The target is a CinA family protein from Alphaproteobacteria, possibly a single domain of it.

Target sequence: MSAQEILDLARAEGVMIATAESCTGGMVAVALTDMPGSSHVLERGFVTYSNNAKKEDLDVTPESLSTYGAVSEQVAREMAEGALAHSHADLSVSVTGIAGPGASEHKPEGRVCFGLARKGFRTVTETRDFGAQGRDNVRRLSRDHALALLKRALT

Starting minibinder sequence: DDDDDEDDERELKWLRFQLEILIEQAAIAKARDPDGEDAREYLQMYRDFAREYRRRLRRFERRRQ

Structure prediction before any mutation:
């Protein structure tokens, strides 16, 4: 997946992007910033690795974390919407998942939830089960999938 | 006018994208658990968004007449 395509499409549409990352630890933002011209398109990134950071930085509700867990479409939605609310971005992608080792929250290793929020539109959420691919692979697959969602949203 | 047409095109593109995601998720959920609630929930959201899409498409087509 080419980050340059995302930047070109976003620039052509006048869209600023924010990222809200948990399990990927900033890898989506890194992929976007590796390309020349990223400062024109990437407005900011949030790395909310803890539940406290999700609540404090992105307004994820304690109720959603308690009810659905951090790895859920509800929390992914709130992370993406929070990233829009706390930035000047027009489009945001969120990533929260179980990179491993092992399962968490009674959910399998490799389950990753995504949110894609855009000003004026309903937030899109998605769940992918990448499987027990190992921590590094799940994180890379999650990064690449978040980039694919951004590209599809801009095409 | 032109701004309204561009806004409508963006809304239609976004709704098409949402419809694509929802049908993909419904298929995945159905394969995982054919009798489960998740597939039904995704399909209900799909029907709601499809209704919204058709409404906006008719509005857009009327403006172009």
């Amino acid at each position: 997946m080419s980050a340059q395509e995302i930047l070109d499409l976003a620039r052509a549409e006048g869209v600023m992007i924010a990222t809200a990352e948990s399990c990927t630890g900033g890898m989506v933002a890194v992929a976007l910033t590796d390309m020349p011209g990223s400062s024109h398109v990437l407005e900011r990134g949030f790395v909310t690795y803890s539940n406290n950071a999700k609540k404090e930085d992105l307004d994820v509700t304690p109720e959603s974390l308690s009810t659905y867990g951090a790895v859920s479409e509800q929390v992914a939605r709130e992370m993406a919407e929070g990233a829009l609310a706390h930035s000047h971005a027009d489009l945001s992608v969120s990533v929260t998942g179980i990179a491993g080792p092992g399962a968490s929250e009674h959910k399998p290793e490799g389950r990753v939830c995504f949110g894609l929020a855009r000003k004026g539109f309903r937030t899109v959420t998605e769940t992918r089960d990448f499987g027990a691919q190992g921590r590094d692979n799940v994180r890379r697959l999650s990064r690449d999938h978040a980039l694919a969602l951004l590209k599809r949203a801009l095409t | 006018d032109d701004d309204d047409d561009e806004d409508d095109e963006r809304e239609l593109k976004w709704l098409r994208f949402q419809l694509e995601i929802l049908i993909e998720q419904a298929a995945i959920a159905k394969a995982r658990d054919p009798d489960g609630e998740d597939a039904r929930e995704y399909l209900q959201m799909y029907r709601d968004f499809a209704r919204e899409y058709r409404r906006r498409l008719r509005r857009f087509e009327r403006r172009r007449q």

Every structure and every effect on binding described here comes from a computer prediction, not a laboratory test.

Q: In the first round, how would changing the binder's aspartate 8 to methionine alter its interaction with the target?

A: It likely wouldn't change predicted binding. Neither side chain keeps a lasting contact with the target from this spot in the first helix. The starting design remains the incumbent, the best design so far, on which each round's substitutions are made.

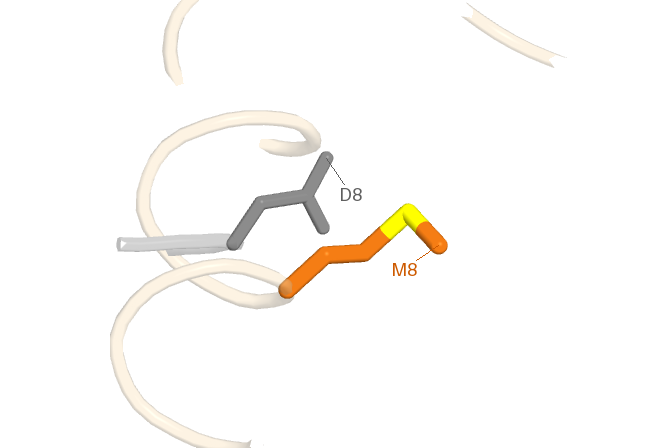
Aspartate 8 to methionine, with no target residue near enough to draw; close-ups show old side chains in gray, new ones in orange and target residues in blue. The close-ups each come from a single predicted structure, whose polar contacts are dashed; only those that persist from model to model count as bonds in the text.

Q: Claim: a variant with phenylalanine 17 to aspartate, glutamate 20 to aspartate and isoleucine 21 to arginine binds about as well as the incumbent. True or false?

A: False; it is predicted to bind far worse and cannot be placed reliably on the target. In the incumbent, Phe17 rests against the target's Leu116, Val124, Arg152 and Ala153, Ile21 against Val124, and Glu20 forms a salt bridge with Arg152. Putting charges on a largely hydrophobic patch is the likely problem, though no substitution is tested alone.

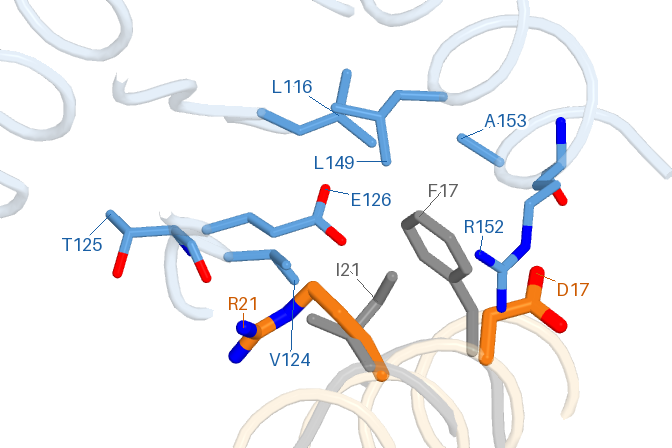
Isoleucine 21 to arginine and phenylalanine 17 to aspartate, overlaid on the incumbent's pose near target Leu116, Val124 and Arg152.

Q: Rate tyrosine 42 to asparagine: helps, hurts, or neutral?

A: It hurts predicted binding and leaves the binder's position uncertain. Tyr42, in the second helix, hydrogen bonds to the target's Glu73. Asparagine can also donate a hydrogen bond, but is probably too short to span the gap.

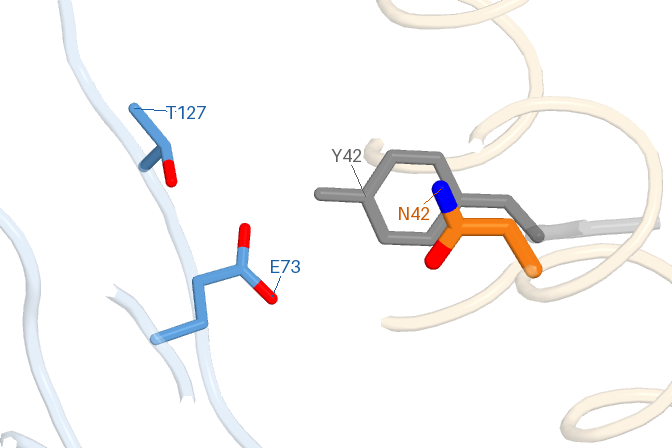
Tyrosine 42 to asparagine, with target Glu73 and Thr127.

Q: I need a binder at least as good as the incumbent. Does lysine 13 to arginine, with glutamine 25 to asparagine and phenylalanine 49 to tyrosine, clear that bar?

A: Yes, it is predicted to surpass it, and becomes the incumbent. Gln25 hydrogen bonded to the backbone of the target's Thr127; Asn25 bonds to the Thr125 backbone and to Arg128, while still lying against Glu126. Tyr49 leans on the target's Arg122 as phenylalanine did, and the binder's Glu52 gains a salt bridge to that arginine. Arg13 only grazes the target's Glu13 and Thr155, giving up lysine's bond to the Thr155 backbone. The new polar contacts may explain the gain, but the credit belongs to the set.

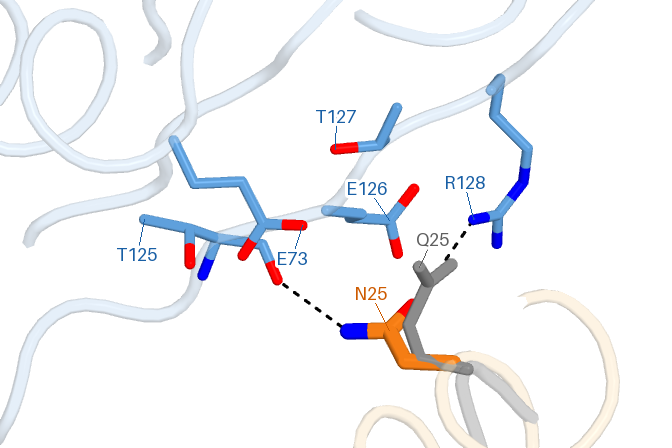
Glutamine 25 to asparagine, with target Thr125, Glu126, Thr127 and Arg128.

Q: Does glutamine 18 to glutamate help or hurt?

A: It helps predicted binding and is carried forward. Gln18 lay against the target's Val124, whereas Glu18 lies along Arg122 and forms a salt bridge with it. The binder's Phe17 also regains its contact with Val124. Glutamate is nearly the same size as glutamine, so a negative charge beside the arginine is the likely benefit.

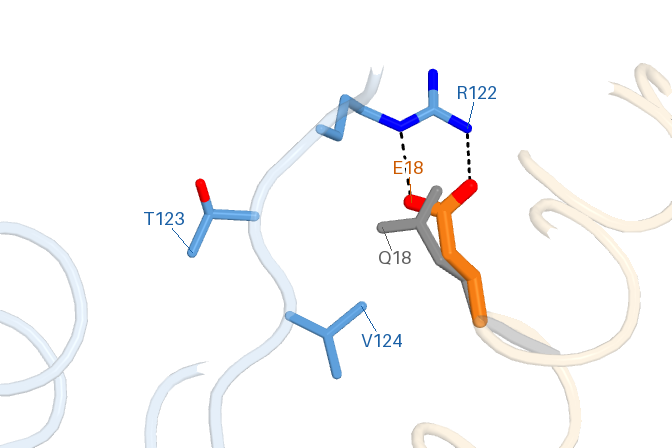
Glutamine 18 to glutamate, with target Arg122, Thr123 and Val124.

Q: How would arginine 13 to alanine, glutamate 20 to leucine and isoleucine 21 to aspartate change the interaction?

A: They would weaken it greatly, according to the prediction, which finds no dependable binding arrangement. The incumbent's Arg13 now pairs with the target's Glu13, and its Glu20 with Arg152; neither replacement can form a salt bridge. Asp21 also puts a charge where isoleucine covered the target's Val124. Any of these could contribute.

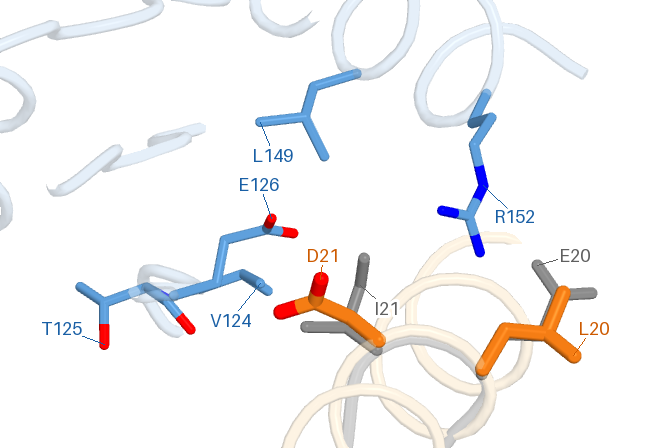
Isoleucine 21 to aspartate and glutamate 20 to leucine, overlaid on the incumbent's pose near target Val124, Glu126 and Arg152.

Q: Claim: phenylalanine 17 to leucine, glutamate 20 to valine and glutamate 24 to proline leave binding about where it was. True or false?

A: False; the variant is expected to bind far worse, with no trustworthy placement. It shrinks the side chain covering the target's hydrophobic patch and removes both acids that pair with the target's Arg152. Proline also lacks the backbone hydrogen a helix needs, so it may distort the main binding helix.

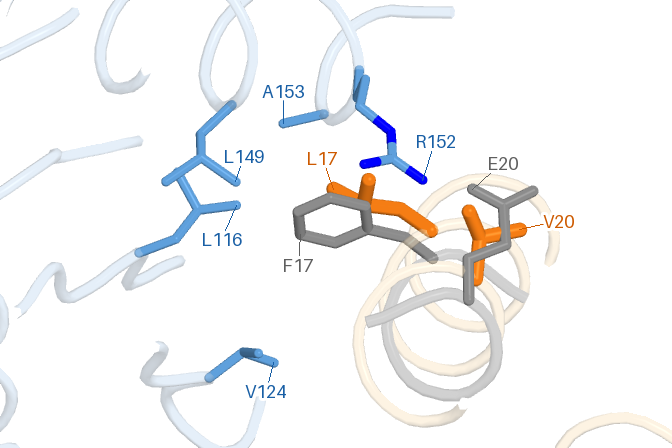
Phenylalanine 17 to leucine and glutamate 20 to valine, with target Leu116, Val124, Leu149, Arg152 and Ala153.

Q: Rate arginine 10 to alanine, glutamate 18 to methionine and arginine 32 to asparagine: help, hurt, or neutral?

A: Together they hurt predicted binding badly. Met18 touches the target's Arg122 and Val124 but cannot form the salt bridge. Asn32 merely brushes the target's Asp129, with which arginine paired, and Ala10 loses a faint contact with Phe121. The binder's Phe17 also slips off Val124, and its Glu24 parts from Arg128. The lost charge pairs are a plausible cause.

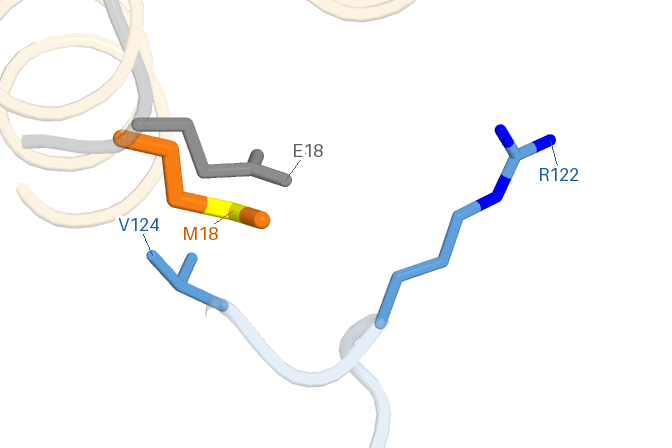
Glutamate 18 to methionine, with target Arg122 and Val124.

Q: Does a variant with arginine 16 to histidine, glutamate 24 to arginine and glutamate 52 to arginine at least match the incumbent?

A: No, it is predicted to fall far short, and its position on the target is unresolved. Arg16 had no stable contact, but Glu24 paired with the target's Arg128 and Arg152, and Glu52 with Arg122. Reversing both charges probably turns attraction into repulsion.

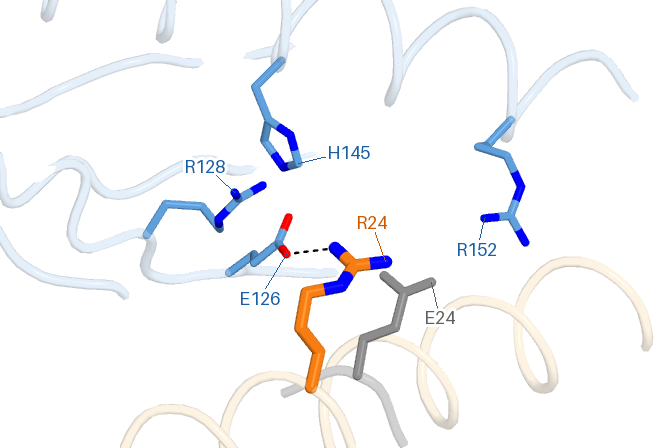
Glutamate 24 to arginine, with target Glu126, Arg128, His145 and Arg152.

Q: Do arginine 10 to leucine, isoleucine 28 to glycine and aspartate 38 to arginine help or hurt?

A: They help in the prediction, and all three pass into the new incumbent. Leu10 settles against the target's Arg118 and Phe121, where arginine made only a glancing contact. Arg38 forms a salt bridge with the target's Glu73, while aspartate had no steady partner. Gly28 gives up isoleucine's contact with Arg128, and the binder's Glu24 loses its bridge to that residue. Elsewhere, Phe17 reaches the target's Leu149, and Arg13 bonds to the Leu154 backbone while nearing the like-charged Arg118. The added packing and charge pairing seem to outweigh the losses.

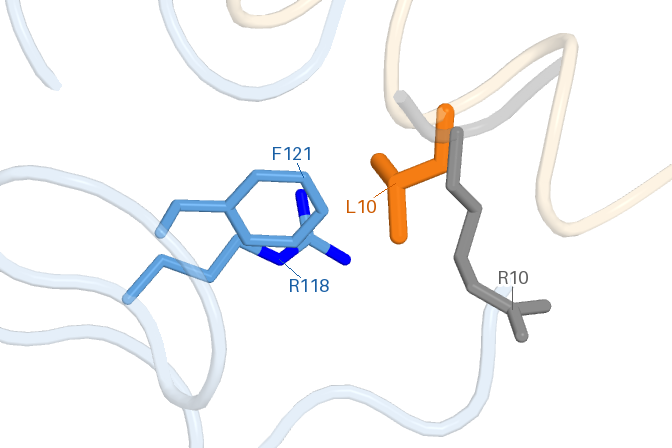
Arginine 10 to leucine, with target Arg118 and Phe121.

Q: How would aspartate 5 to threonine, glutamate 20 to serine and lysine 30 to arginine affect the interaction?

A: They likely wouldn't change predicted binding, so the incumbent stays. Positions 5 and 30 have no lasting target contact before or after. Ser20 replaces the salt bridge to the target's Arg152 with a hydrogen bond. The binder's Arg16 loses a bond that it makes in this incumbent to the target's Thr155 backbone, at no evident cost.

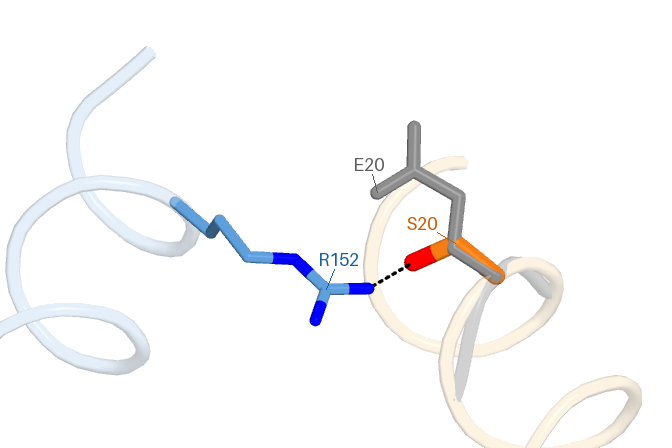
Glutamate 20 to serine, with target Arg152.

Q: Claim: the variant with leucine 15 to isoleucine, glutamate 20 to serine and aspartate 35 to glycine binds about as well as the incumbent. True or false?

A: True, about equally in the prediction. Either residue at 15 only skims the target's Arg122, and position 35 sits in the binder's loop without a steady partner. Ser20 again hydrogen bonds to the target's Arg152, and Arg16 again lets go of Thr155.

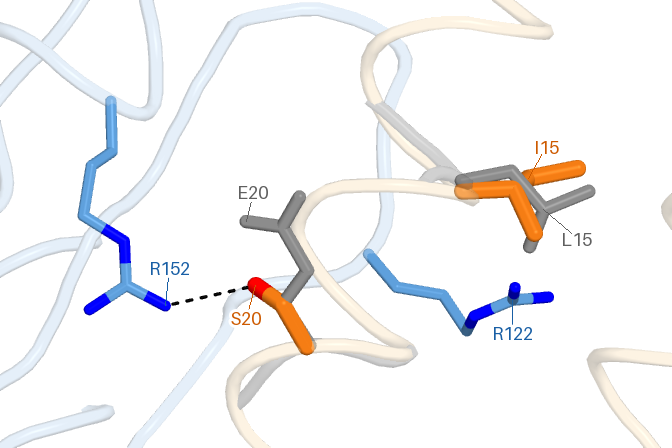
Glutamate 20 to serine and leucine 15 to isoleucine, with target Arg122 and Arg152.

Q: Rate glutamate 20 to serine, glutamate 24 to aspartate and arginine 63 to lysine: help, hurt, or neutral?

A: Neutral, as modelled. Asp24 keeps the salt bridge with the target's Arg152 and stays near the like-charged Glu126, suggesting that charge matters more than length here. Ser20 behaves as before, and position 63 does not engage the target.

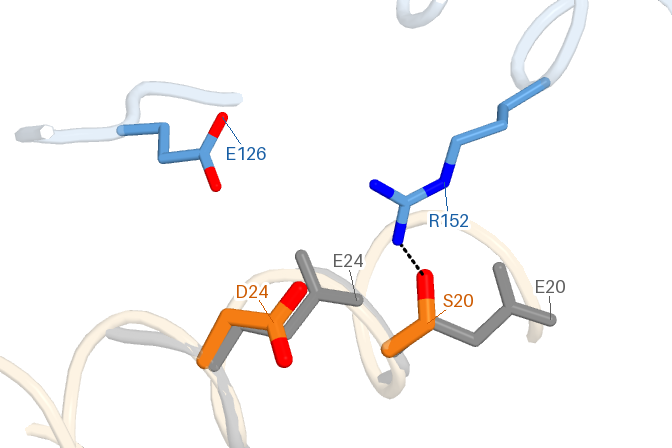
Glutamate 24 to aspartate and glutamate 20 to serine, with target Glu126 and Arg152.

Q: I need to match or beat the incumbent. Will arginine 13 to asparagine, isoleucine 21 to histidine and arginine 38 to glycine do?

A: No, predicted binding falls far short. Asn13 and Gly38 give up the salt bridges to the target's Glu13 and Glu73. His21 keeps isoleucine's contacts with the target's Val124 and Glu126, and adds packing on Leu149 and a hydrogen bond to Glu126. Those gains apparently cannot offset the lost bridges and the backbone bonds lost by binder residues 13, 16 and 25, though histidine may carry its own cost.

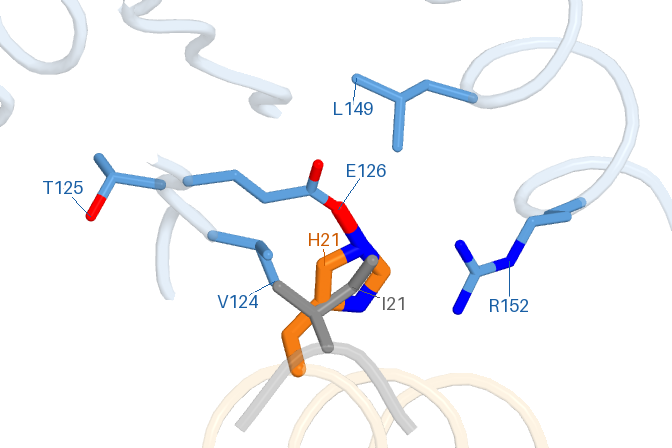
Isoleucine 21 to histidine, with target Val124, Glu126, Leu149 and Arg152.

Q: Do aspartate 7 to tyrosine, glutamate 20 to serine and methionine 45 to leucine help or hurt?

A: Neither, by the prediction. Tyr7 gains a contact with the target's Phe121, Ser20 hydrogen bonds to Arg152, and position 45 stays out of the interface. The binder's Arg16 and Arg32 lose their hold on the target's Thr155 and Thr127, respectively. The extra aromatic contact brings no net gain.

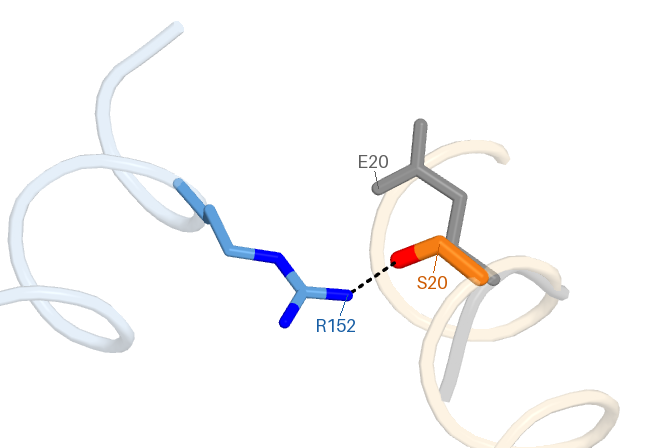
Glutamate 20 to serine, with target Arg152.

Q: How would arginine 13 to serine, glutamate 20 to glutamine and arginine 32 to leucine change the interaction?

A: They are predicted to weaken it. The old residues formed salt bridges with the target's Glu13, Arg152 and Asp129, respectively, and their uncharged replacements make only fleeting contact. The binder's Arg38 also loses its bridge to Glu73. This broad loss of charge pairing probably explains the decline.

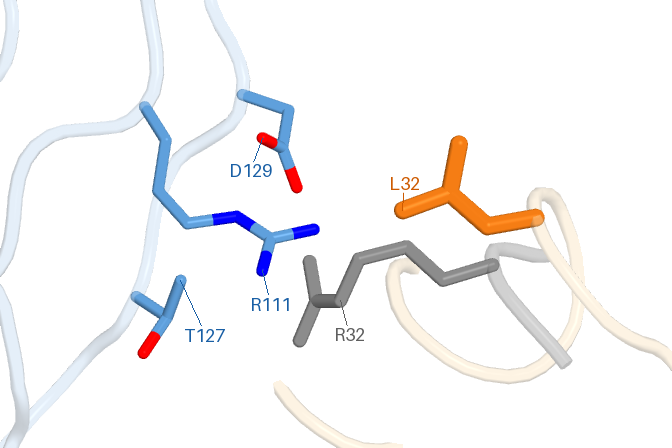
Arginine 32 to leucine, with target Arg111, Thr127 and Asp129.

Q: Claim: leucine 10 to phenylalanine, phenylalanine 17 to isoleucine and asparagine 25 to alanine give about the same binding as the incumbent. True or false?

A: True, the two are computed to be about equal. Phe10 covers the target's Arg118 and Phe121 as leucine did. Ile17 keeps Arg152 and Ala153 but loses Leu116, Val124 and Leu149. Ala25 still touches Glu126 but drops the bonds to the target's backbone, and the binder's Trp14 loses some packing. New contacts may compensate: the binder's Ile21 reaches Leu149, Glu20 lies against Arg152, and Arg13 bonds to the Ala153 backbone. Position 17 evidently need not be aromatic in this combination.

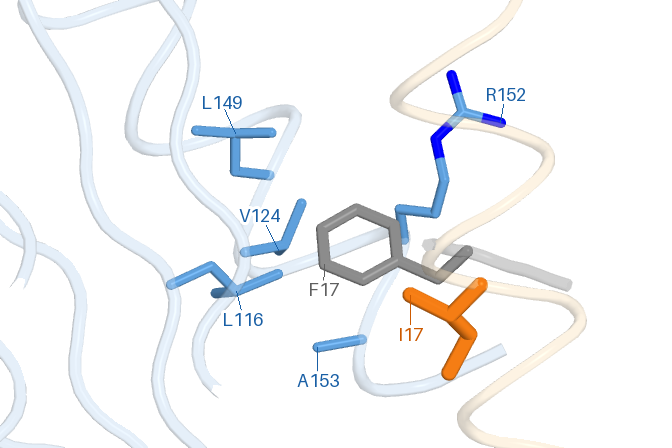
Phenylalanine 17 to isoleucine, with target Leu116, Val124, Leu149, Arg152 and Ala153.

Q: Rate glutamate 20 to serine on its own: helps, hurts, or neutral?

A: Neutral for predicted binding. A hydrogen bond to the target's Arg152 again replaces the salt bridge, and the binder's Arg16 releases Thr155. The charge at 20 appears dispensable, perhaps because Glu24 still pairs with the same arginine.

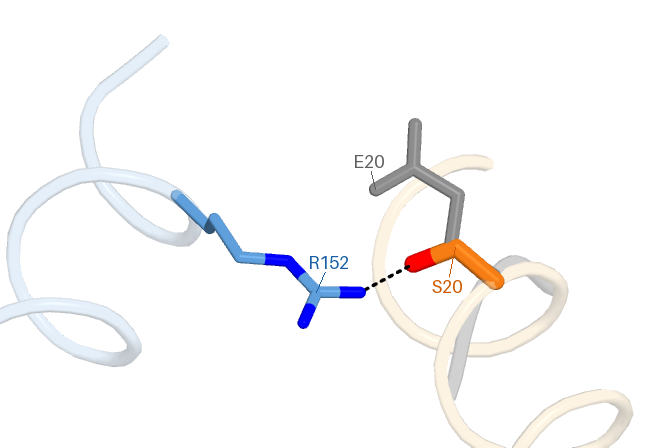
Glutamate 20 to serine, with target Arg152.

Q: I want something no weaker than the incumbent. Does isoleucine 21 to leucine, with tyrosine 42 to aspartate and glutamate 52 to alanine, qualify?

A: No, it is predicted to fall short. Leu21 stays on the target's Val124 and trades Glu126 for Leu149. Asp42 loses tyrosine's packing and hydrogen bond with Glu73, and Ala52 loses the salt bridge to Arg122, although the binder's Glu24 regains Arg128. The second helix's losses are the likelier cause, consistent with the earlier result at position 42.

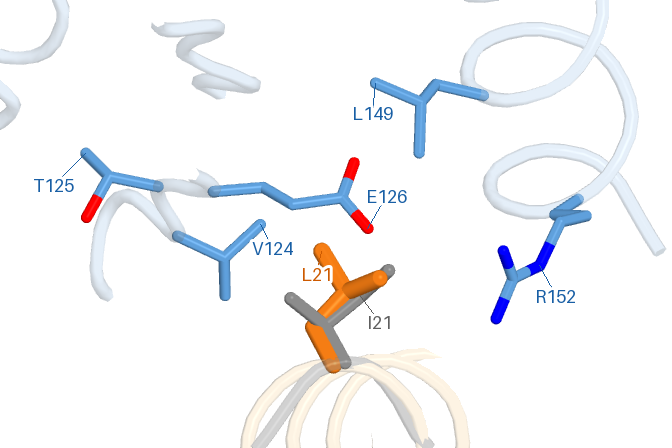
Isoleucine 21 to leucine, with target Val124, Glu126, Leu149 and Arg152.

Q: Which design is best overall?

A: The incumbent from round ten, which has a confidently modelled interface and is predicted to bind far better than the start. It carries Leu10, Arg13, Glu18, Asn25, Gly28, Arg38 and Tyr49.

Final sequence: DDDDDEDDELELRWLRFELEILIENAAGAKARDPDGERAREYLQMYRDYAREYRRRLRRFERRRQ

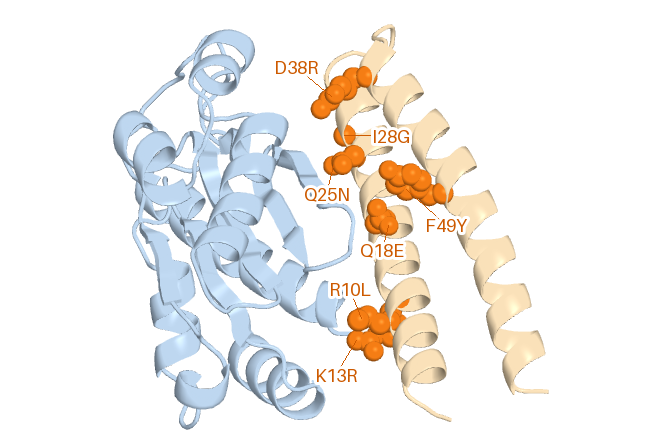
The final complex, with the target in pale blue, the binder in pale orange and side chains that differ from the start as orange spheres.

Q: What does this target want from a binder?

A: The predictions favor a helix with a hydrophobic face ringed by complementary charges. The binder's Trp14, never substituted, lies against the target's Leu91, Leu116, Arg118, Phe121, Val124 and Ala153. Around it, the favored residues are leucine or phenylalanine at 10, phenylalanine or isoleucine at 17, and isoleucine at 21.

Acids at binder positions 18 and 52 suit the target's Arg122, and either acid at 24 suits Arg152, while 20 can be glutamate or serine. Arginines at 13, 32 and 38 meet the target's Glu13, Asp129 and Glu73, and Tyr42 also holds Glu73. Only Glu18 and Tyr42 are supported as advantages by single substitutions; the other preferences are inferred from combinations.

The predictions argue against charges at 17 or 21, proline within the binding helix, short replacements for Tyr42, positive charges facing the target's arginines, and removing several salt bridges at once.